The binder covers a patch at the C-terminal end of a DUF4248 domain-containing protein from Bacteroidaceae. Here the target's helices present aromatic and aliphatic side chains, next to a short tail whose backbone is available for hydrogen bonds.

Target sequence: MKTEKSMNEMKDEDLRPFHLRTYSKEELAMLYNPATPVTNAIGTLAKWIRGNKALAAELAAVGYNRYRRSFTPLEVSLLVKYLGEP

The starting binder is a nanobody: EVQLVESGGRLVRTGGSLRLSCAASGFTDDLQAVGWFRQAPGKEREVVAAINWYIGRTTHASFVKGRFTISRDNAKNTVYLQMNSLKPEDTAVYYCAAIRYGNPLDVSEYDYWGQGTQVTVSS

In silico complex, binder last:
Amino acid sequence: MKTEKSMNEMKDEDLRPFHLRTYSKEELAMLYNPATPVTNAIGTLAKWIRGNKALAAELAAVGYNRYRRSFTPLEVSLLVKYLGEP
Amino acid sequence: EVQLVESGGRLVRTGGSLRLSCAASGFTDDLQAVGWFRQAPGKEREVVAAINWYIGRTTHASFVKGRFTISRDNAKNTVYLQMNSLKPEDTAVYYCAAIRYGNPLDVSEYDYWGQGTQVTVSS
Repeated sequence: MKTEKSMNEMKDEDLRPFHLRTYSKEELAMLYNPATPVTNAIGTLAKWIRGNKALAAELAAVGYNRYRRSFTPLEVSLLVKYLGEP
Repeated sequence: EVQLVESGGRLVRTGGSLRLSCAASGFTDDLQAVGWFRQAPGKEREVVAAINWYIGRTTHASFVKGRFTISRDNAKNTVYLQMNSLKPEDTAVYYCAAIRYGNPLDVSEYDYWGQGTQVTVSS
């Protein structure tokens, strides 16, 4: 298989649907950055949120709390809106 | 508040290769994706490829069939379109565009556009 993909890796990745549900921060961060250590993936996701003012504002409006260890389905939908699906 | 400047378009022979560049400047932190589009004479502007700004996932139109590859140099905010095995049907003005949110395959949803660069493929 290719480095990021298996044989027909583009097709395989097209067949991995993303579901809007509760995710832990670790789980979602690794979905966005699967080729990095988990602590780096978490930091990268946090950096994306802080750098996107519209996303940060909408998360704050729904009560986003950076100390919780998970994202609600609503928070996940906002992440997908501004960042795209993992 | 993002400026996009394309470069690299020129005349090439059938079967040739060309790399287009799109330099993004200004505020890029709220971009969801950057795409390459093209418009041939008498035709509508169509998506060629798109790359998600943060996660790096790429999508290519089926008509390029692996001949074109979109990529990004994260350090320089530059997006490329590598075009191989060029055909006369690829003759068009190529545009770089950026979308803040929405469907990156939908030309009507793009917020920022470059001026375009002409690619001409001769027989």

Residues are numbered sequentially along each chain, not by an antibody convention. The complexes are all models, and every binding outcome is a prediction drawn from them rather than a measurement.

At the start, binder Q32 in CDR1 hydrogen-bonds to the backbone of target K81 and rests against Y82. In CDR2, Y54 lies against target W48 and L83, I55 meets target Y32 and W48, and R57 bonds to the backbone of target E85 and P86. In CDR3, Y101 leans on target K81. Each mutant is made from the running best and compared with it.

## Mutant 1

N52R+Y54I ranks lower than the starting design, which remains the running best. Beforehand, binder N52 in CDR2 only grazes target L83 and G84, while Y54 covers W48 and L83. The mutant has no reliable placement on the target, so crowding by arginine and loss of the aromatic ring are only possible explanations.

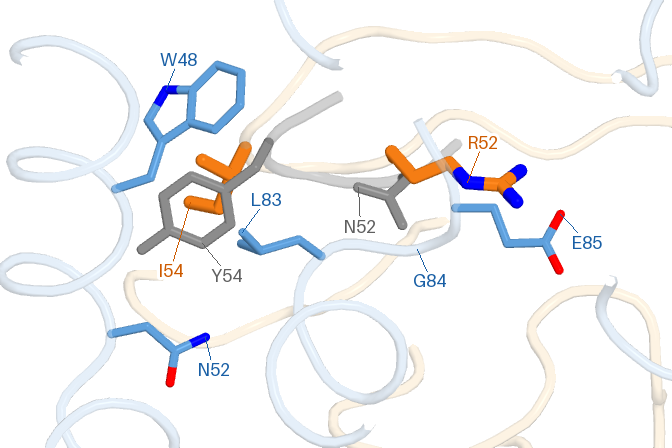
N52R+Y54I near target W48, L83 and G84, with old side chains in gray, new ones in orange and target residues in blue. The close-ups each come from a single predicted structure, whose polar contacts are dashed; the text goes by what most predictions agree on, which may be fewer bonds.

## Mutant 2

I55T+I99L is predicted to strengthen binding greatly, and both changes are carried forward. The smaller, more polar T55 keeps contact with target W48 but leaves Y32. Position 99 in CDR3 has no lasting target contact before or after. The binder shifts, Y54 gains a hydrogen bond to target N52, and binder G102 pairs its backbone with that of target K81. These bonds plausibly explain the gain, though neither change can be credited alone.

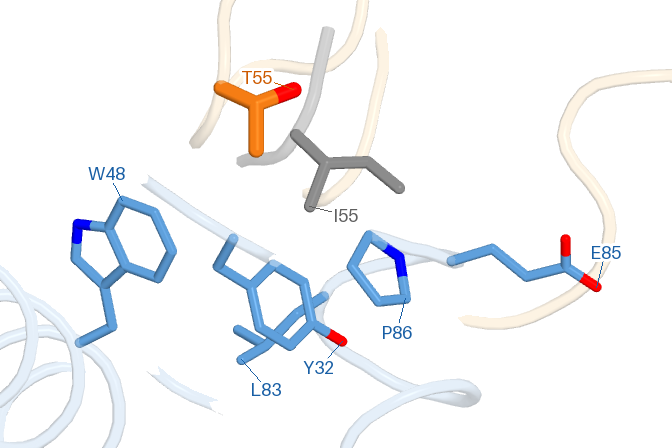
I55T beside target Y32, W48 and L83.

## Mutant 3

Q32M+Y54W is computed to be strongly unfavorable. M32 keeps glutamine's packing against target Y82, L83 and G84 but cannot reproduce its hydrogen bond to the K81 backbone. W54 still covers target W48 and L83 and spreads onto G51 and N52, without tyrosine's bond to the latter. Binder T55 reaches target Y32, while G102 loses its backbone pairing. Extra packing seems a poor exchange for these hydrogen bonds.

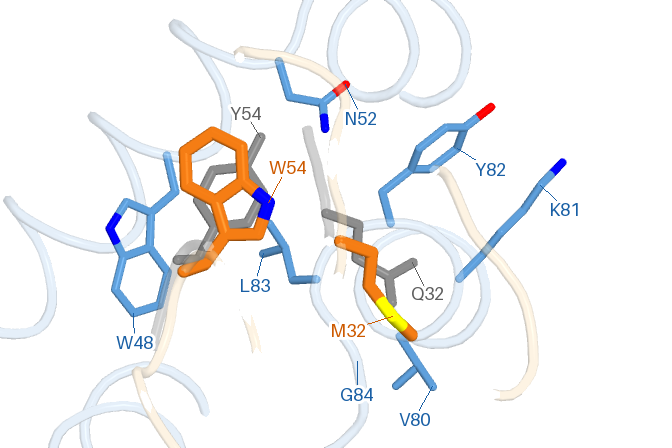
Q32M+Y54W with target W48, N52 and V80 through G84.

## Mutant 4

R57E+Y101L ranks far lower. In the running best, R57 bonds to the backbone of target L31, and Y101 lies against target K81 and Y82. No dependable complex emerges for the mutant. Glutamate reverses the charge and removes a hydrogen-bond donor, while leucine lacks tyrosine's flat face, and either could matter.

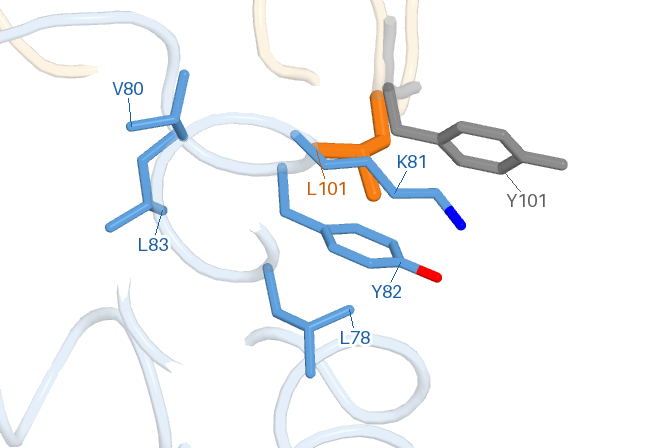
Y101L, overlaid on the earlier pose, near target K81 and Y82.

## Mutant 5

Q32Y+Y54I is predicted to diminish binding sharply. The original residues both pack and hydrogen-bond, with Q32 bonding to the backbone of target K81 and Y54 to target N52. The new contacts are uncertain, but a rigid ring may fit glutamine's site poorly, and isoleucine has no polar group to offer.

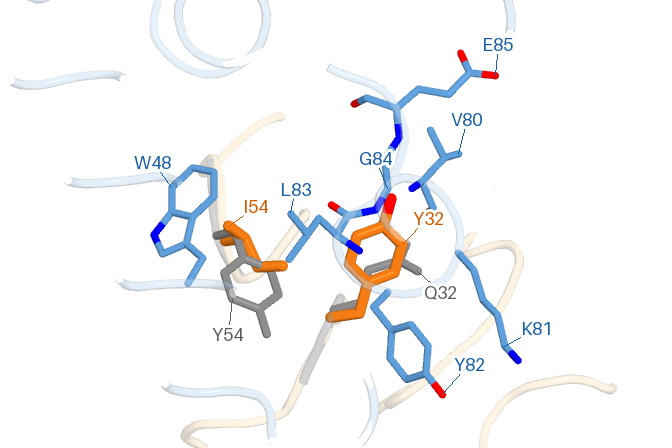
Q32Y+Y54I, overlaid on the earlier pose, with target W48 and K81 through G84.

## Mutant 6

With Q32N+L105K, predicted binding weakens greatly. Asparagine keeps the amide of Q32 but is one methylene shorter, so it may fall short of the target K81 backbone. L105 in CDR3 only brushes target K5, where a lysine could bring like charges together. Without a trustworthy pose, both ideas remain conjecture.

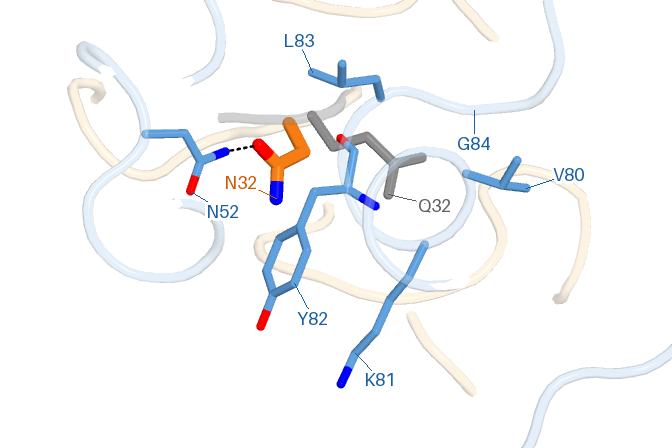
Q32N facing target K81, Y82, L83 and G84.

## Mutant 7

D29P+R57Q ranks far below the running best. Q57 gives up arginine's bond to the target L31 backbone and merely skims E85 and P86. In CDR1, P29 loses aspartate's faint contact with target G51, while binder D30 settles against target N52. The lost bond is a plausible cause, although proline may also constrain the loop.

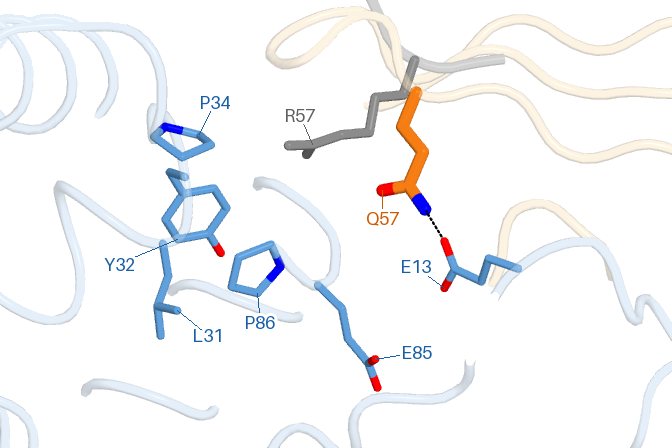
R57Q among target L31, Y32, E85 and P86.

## Mutant 8

D30N+R100V is computed to be highly unfavorable. Binder D30 and R100, in CDR1 and CDR3, make only glancing contact with target N52 and Y82 respectively, yet the mutant cannot be placed with confidence. Both changes remove a charge, but the contacts do not explain so large a drop.

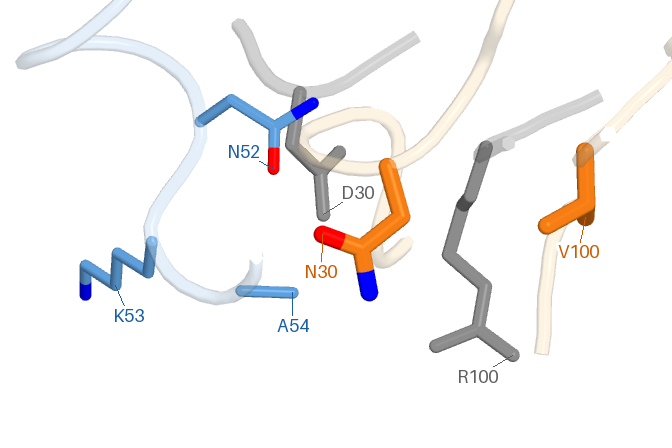
D30N+R100V with target N52, K53 and A54.

## Mutant 9

N52Q+Y54F is predicted to weaken binding greatly. In the running best, binder N52 bonds to the backbone of target L83, and Y54 bonds to the target's own N52. Glutamine lengthens the first side chain, and phenylalanine removes the hydroxyl from the second. That such conservative changes leave the pose uncertain suggests a need for precise hydrogen bonding at one or both positions.

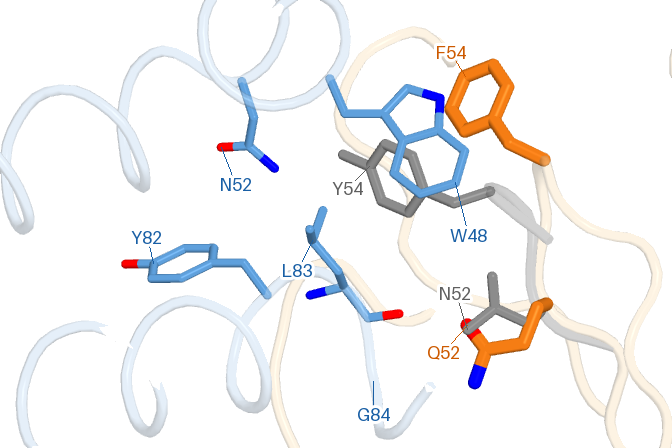
N52Q+Y54F, overlaid on the earlier pose, near target W48, N52 and L83.

## Mutant 10

R100K+L105Y ranks higher and becomes the running best, so both CDR3 changes are kept. K100 retains arginine's positive charge and its light touch on target Y82. Y105 makes no persistent target contact, whereas leucine brushes K5. These contacts do not account for the improvement.

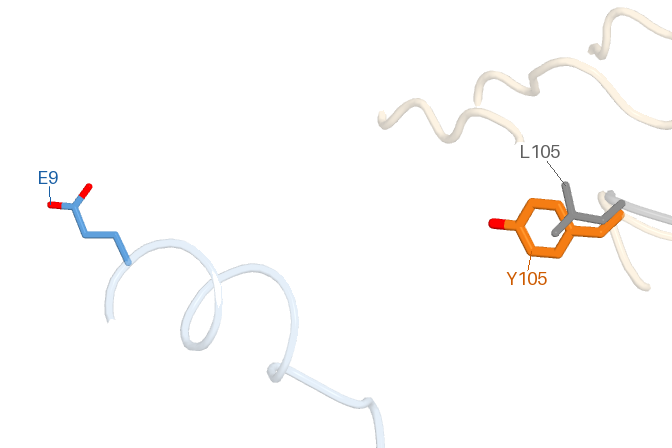
L105Y with target E9.

## Mutant 11

Y54I+G102E ranks far lower than the new running best. Isoleucine removes the ring that covers target W48 and L83, along with the bond to target N52. Binder G102 pairs with the backbone of target K81, a close approach that may depend on glycine's small size and flexibility. The mutant's own contacts are unresolved.

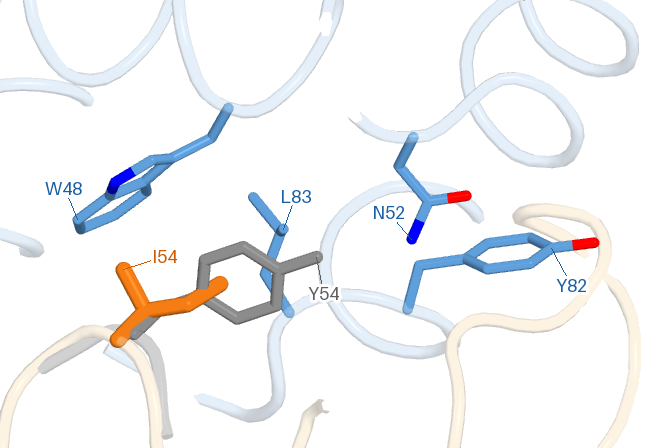
Y54I, overlaid on the earlier pose, beside target W48, N52 and L83.

## Mutant 12

For N52R+Y54N, the computed effect is strongly unfavorable, and no convincing pose results. Arginine may be too long to reproduce the bond from binder N52 to the target L83 backbone. Asparagine at binder position 54 remains polar but probably lacks the reach and surface to span target W48 and L83.

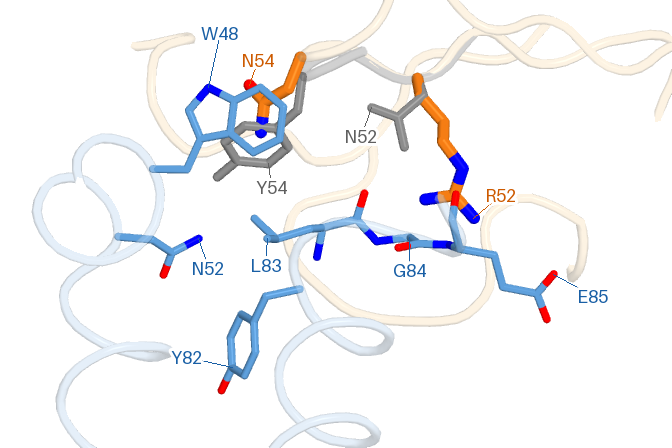
N52R+Y54N, overlaid on the earlier pose, with target W48, N52, L83 and G84.

## Mutant 13

N52I+K100Y is predicted to diminish binding severely. The isoleucine side chain cannot bond to the target L83 backbone, and tyrosine removes a positive charge at the edge of target Y82. The complex becomes uncertain even with Y54 intact, which points to a role for binder N52, the charge at position 100, or both.

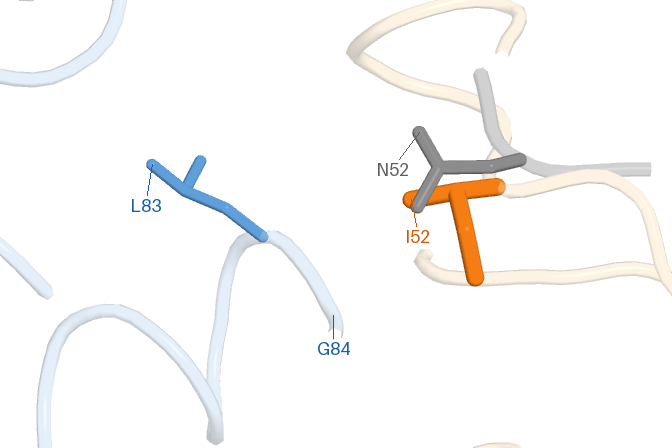
N52I next to target L83 and G84.

## Mutant 14

D30H+Y54M ranks much lower. D30 only grazes target N52, whereas Y54 bonds to it and lies against target W48 and L83. Flexible methionine supplies neither ring nor hydroxyl, making it a natural suspect. However, the new pose is unreliable, and the other mutant that replaces D30 also ranks far lower.

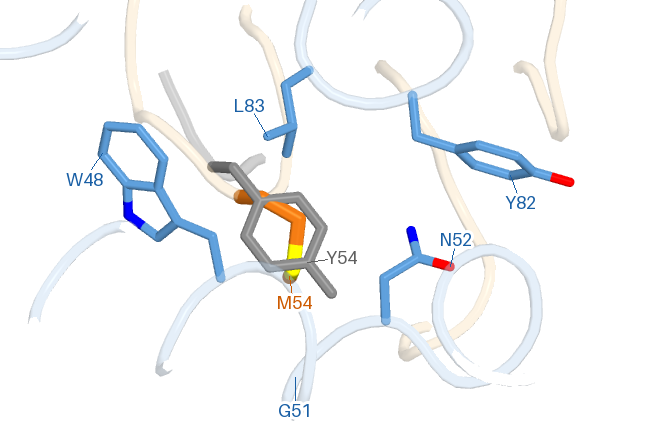
Y54M near target W48, G51, N52 and L83.

## Mutant 15

N52R+Y54I, now made on the current running best, is computed to be very unfavorable. As in mutant 1, the binder finds no clear placement. The penalty may be larger here because the replaced residues now hold hydrogen bonds, to the target L83 backbone and target N52, that the starting design lacks.

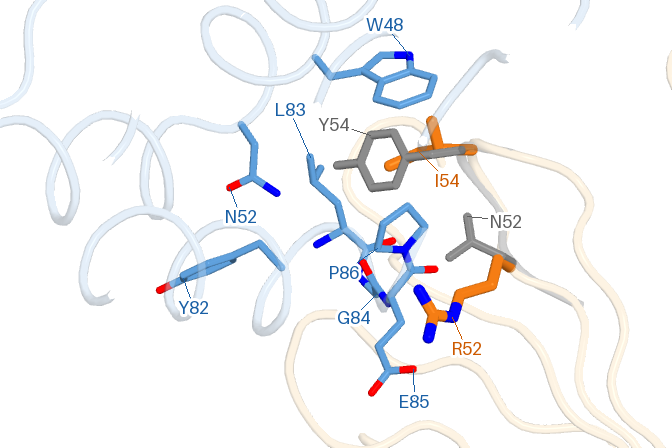
N52R+Y54I, overlaid on the earlier pose, with target W48, N52 and Y82 through P86.

## Mutant 16

Predicted binding falls steeply with Y101M+G102Y. Before the changes, Y101 rests on target K81 and Y82 while G102 pairs with the K81 backbone. Afterward, no contacts can be assigned reliably. Moving the aromatic ring one position along CDR3 may both sacrifice packing and obstruct the backbone's approach.

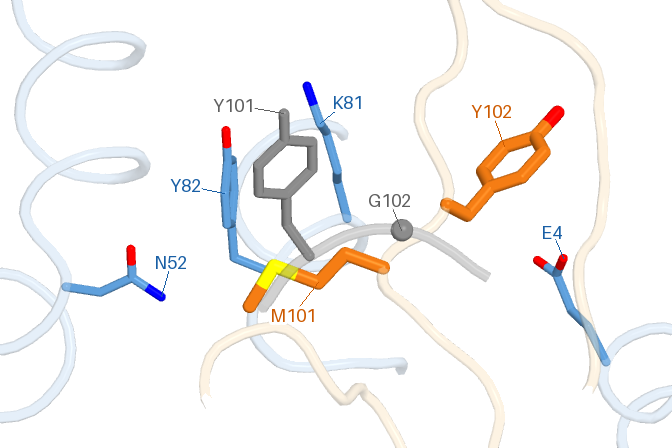
Y101M+G102Y near target K81 and Y82.

## The resulting design

The overall best is mutant 10, which carries I55T+I99L+R100K+L105Y and ranks far higher than the start, with a confidently modeled interface.

Its sequence is: EVQLVESGGRLVRTGGSLRLSCAASGFTDDLQAVGWFRQAPGKEREVVAAINWYTGRTTHASFVKGRFTISRDNAKNTVYLQMNSLKPEDTAVYYCAALKYGNPYDVSEYDYWGQGTQVTVSS

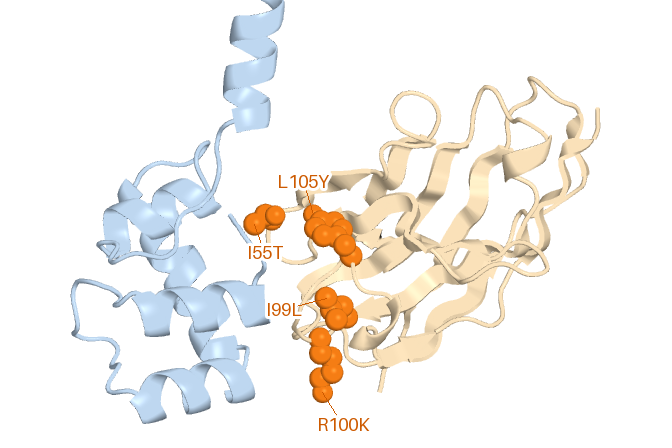
The whole final complex, with the target in pale blue, the binder in pale orange and the side chains of I55T+I99L+R100K+L105Y as orange spheres.

## What the target wants

The predictions favor a binder that hydrogen-bonds to the target's C-terminal backbone and lays aromatic rings on the side chains nearby. Binder Q32 and N52 supply amides that reach the backbone of target K81 and L83 respectively, and glycine at 102 allows backbone pairing with K81. R57 offers a long donor whose partner varies between models and is target P86 in the final one. Tyrosine at 54 combines packing on target W48 and L83 with a bond to target N52, while tyrosine at 101 covers target K81 and Y82.

The favored changes come in pairs: a small threonine at 55 against target W48 with leucine at 99, and a still-positive lysine at 100 with tyrosine at 105. Because no change is tested alone, preferences at single positions remain inferences. Within that limit, the predictions advise against resizing or removing the amides at binder positions 32 and 52, replacing either interface tyrosine (even with another aromatic at 54), adding a side chain at 102, and giving up the charges at 30, 57 or 100.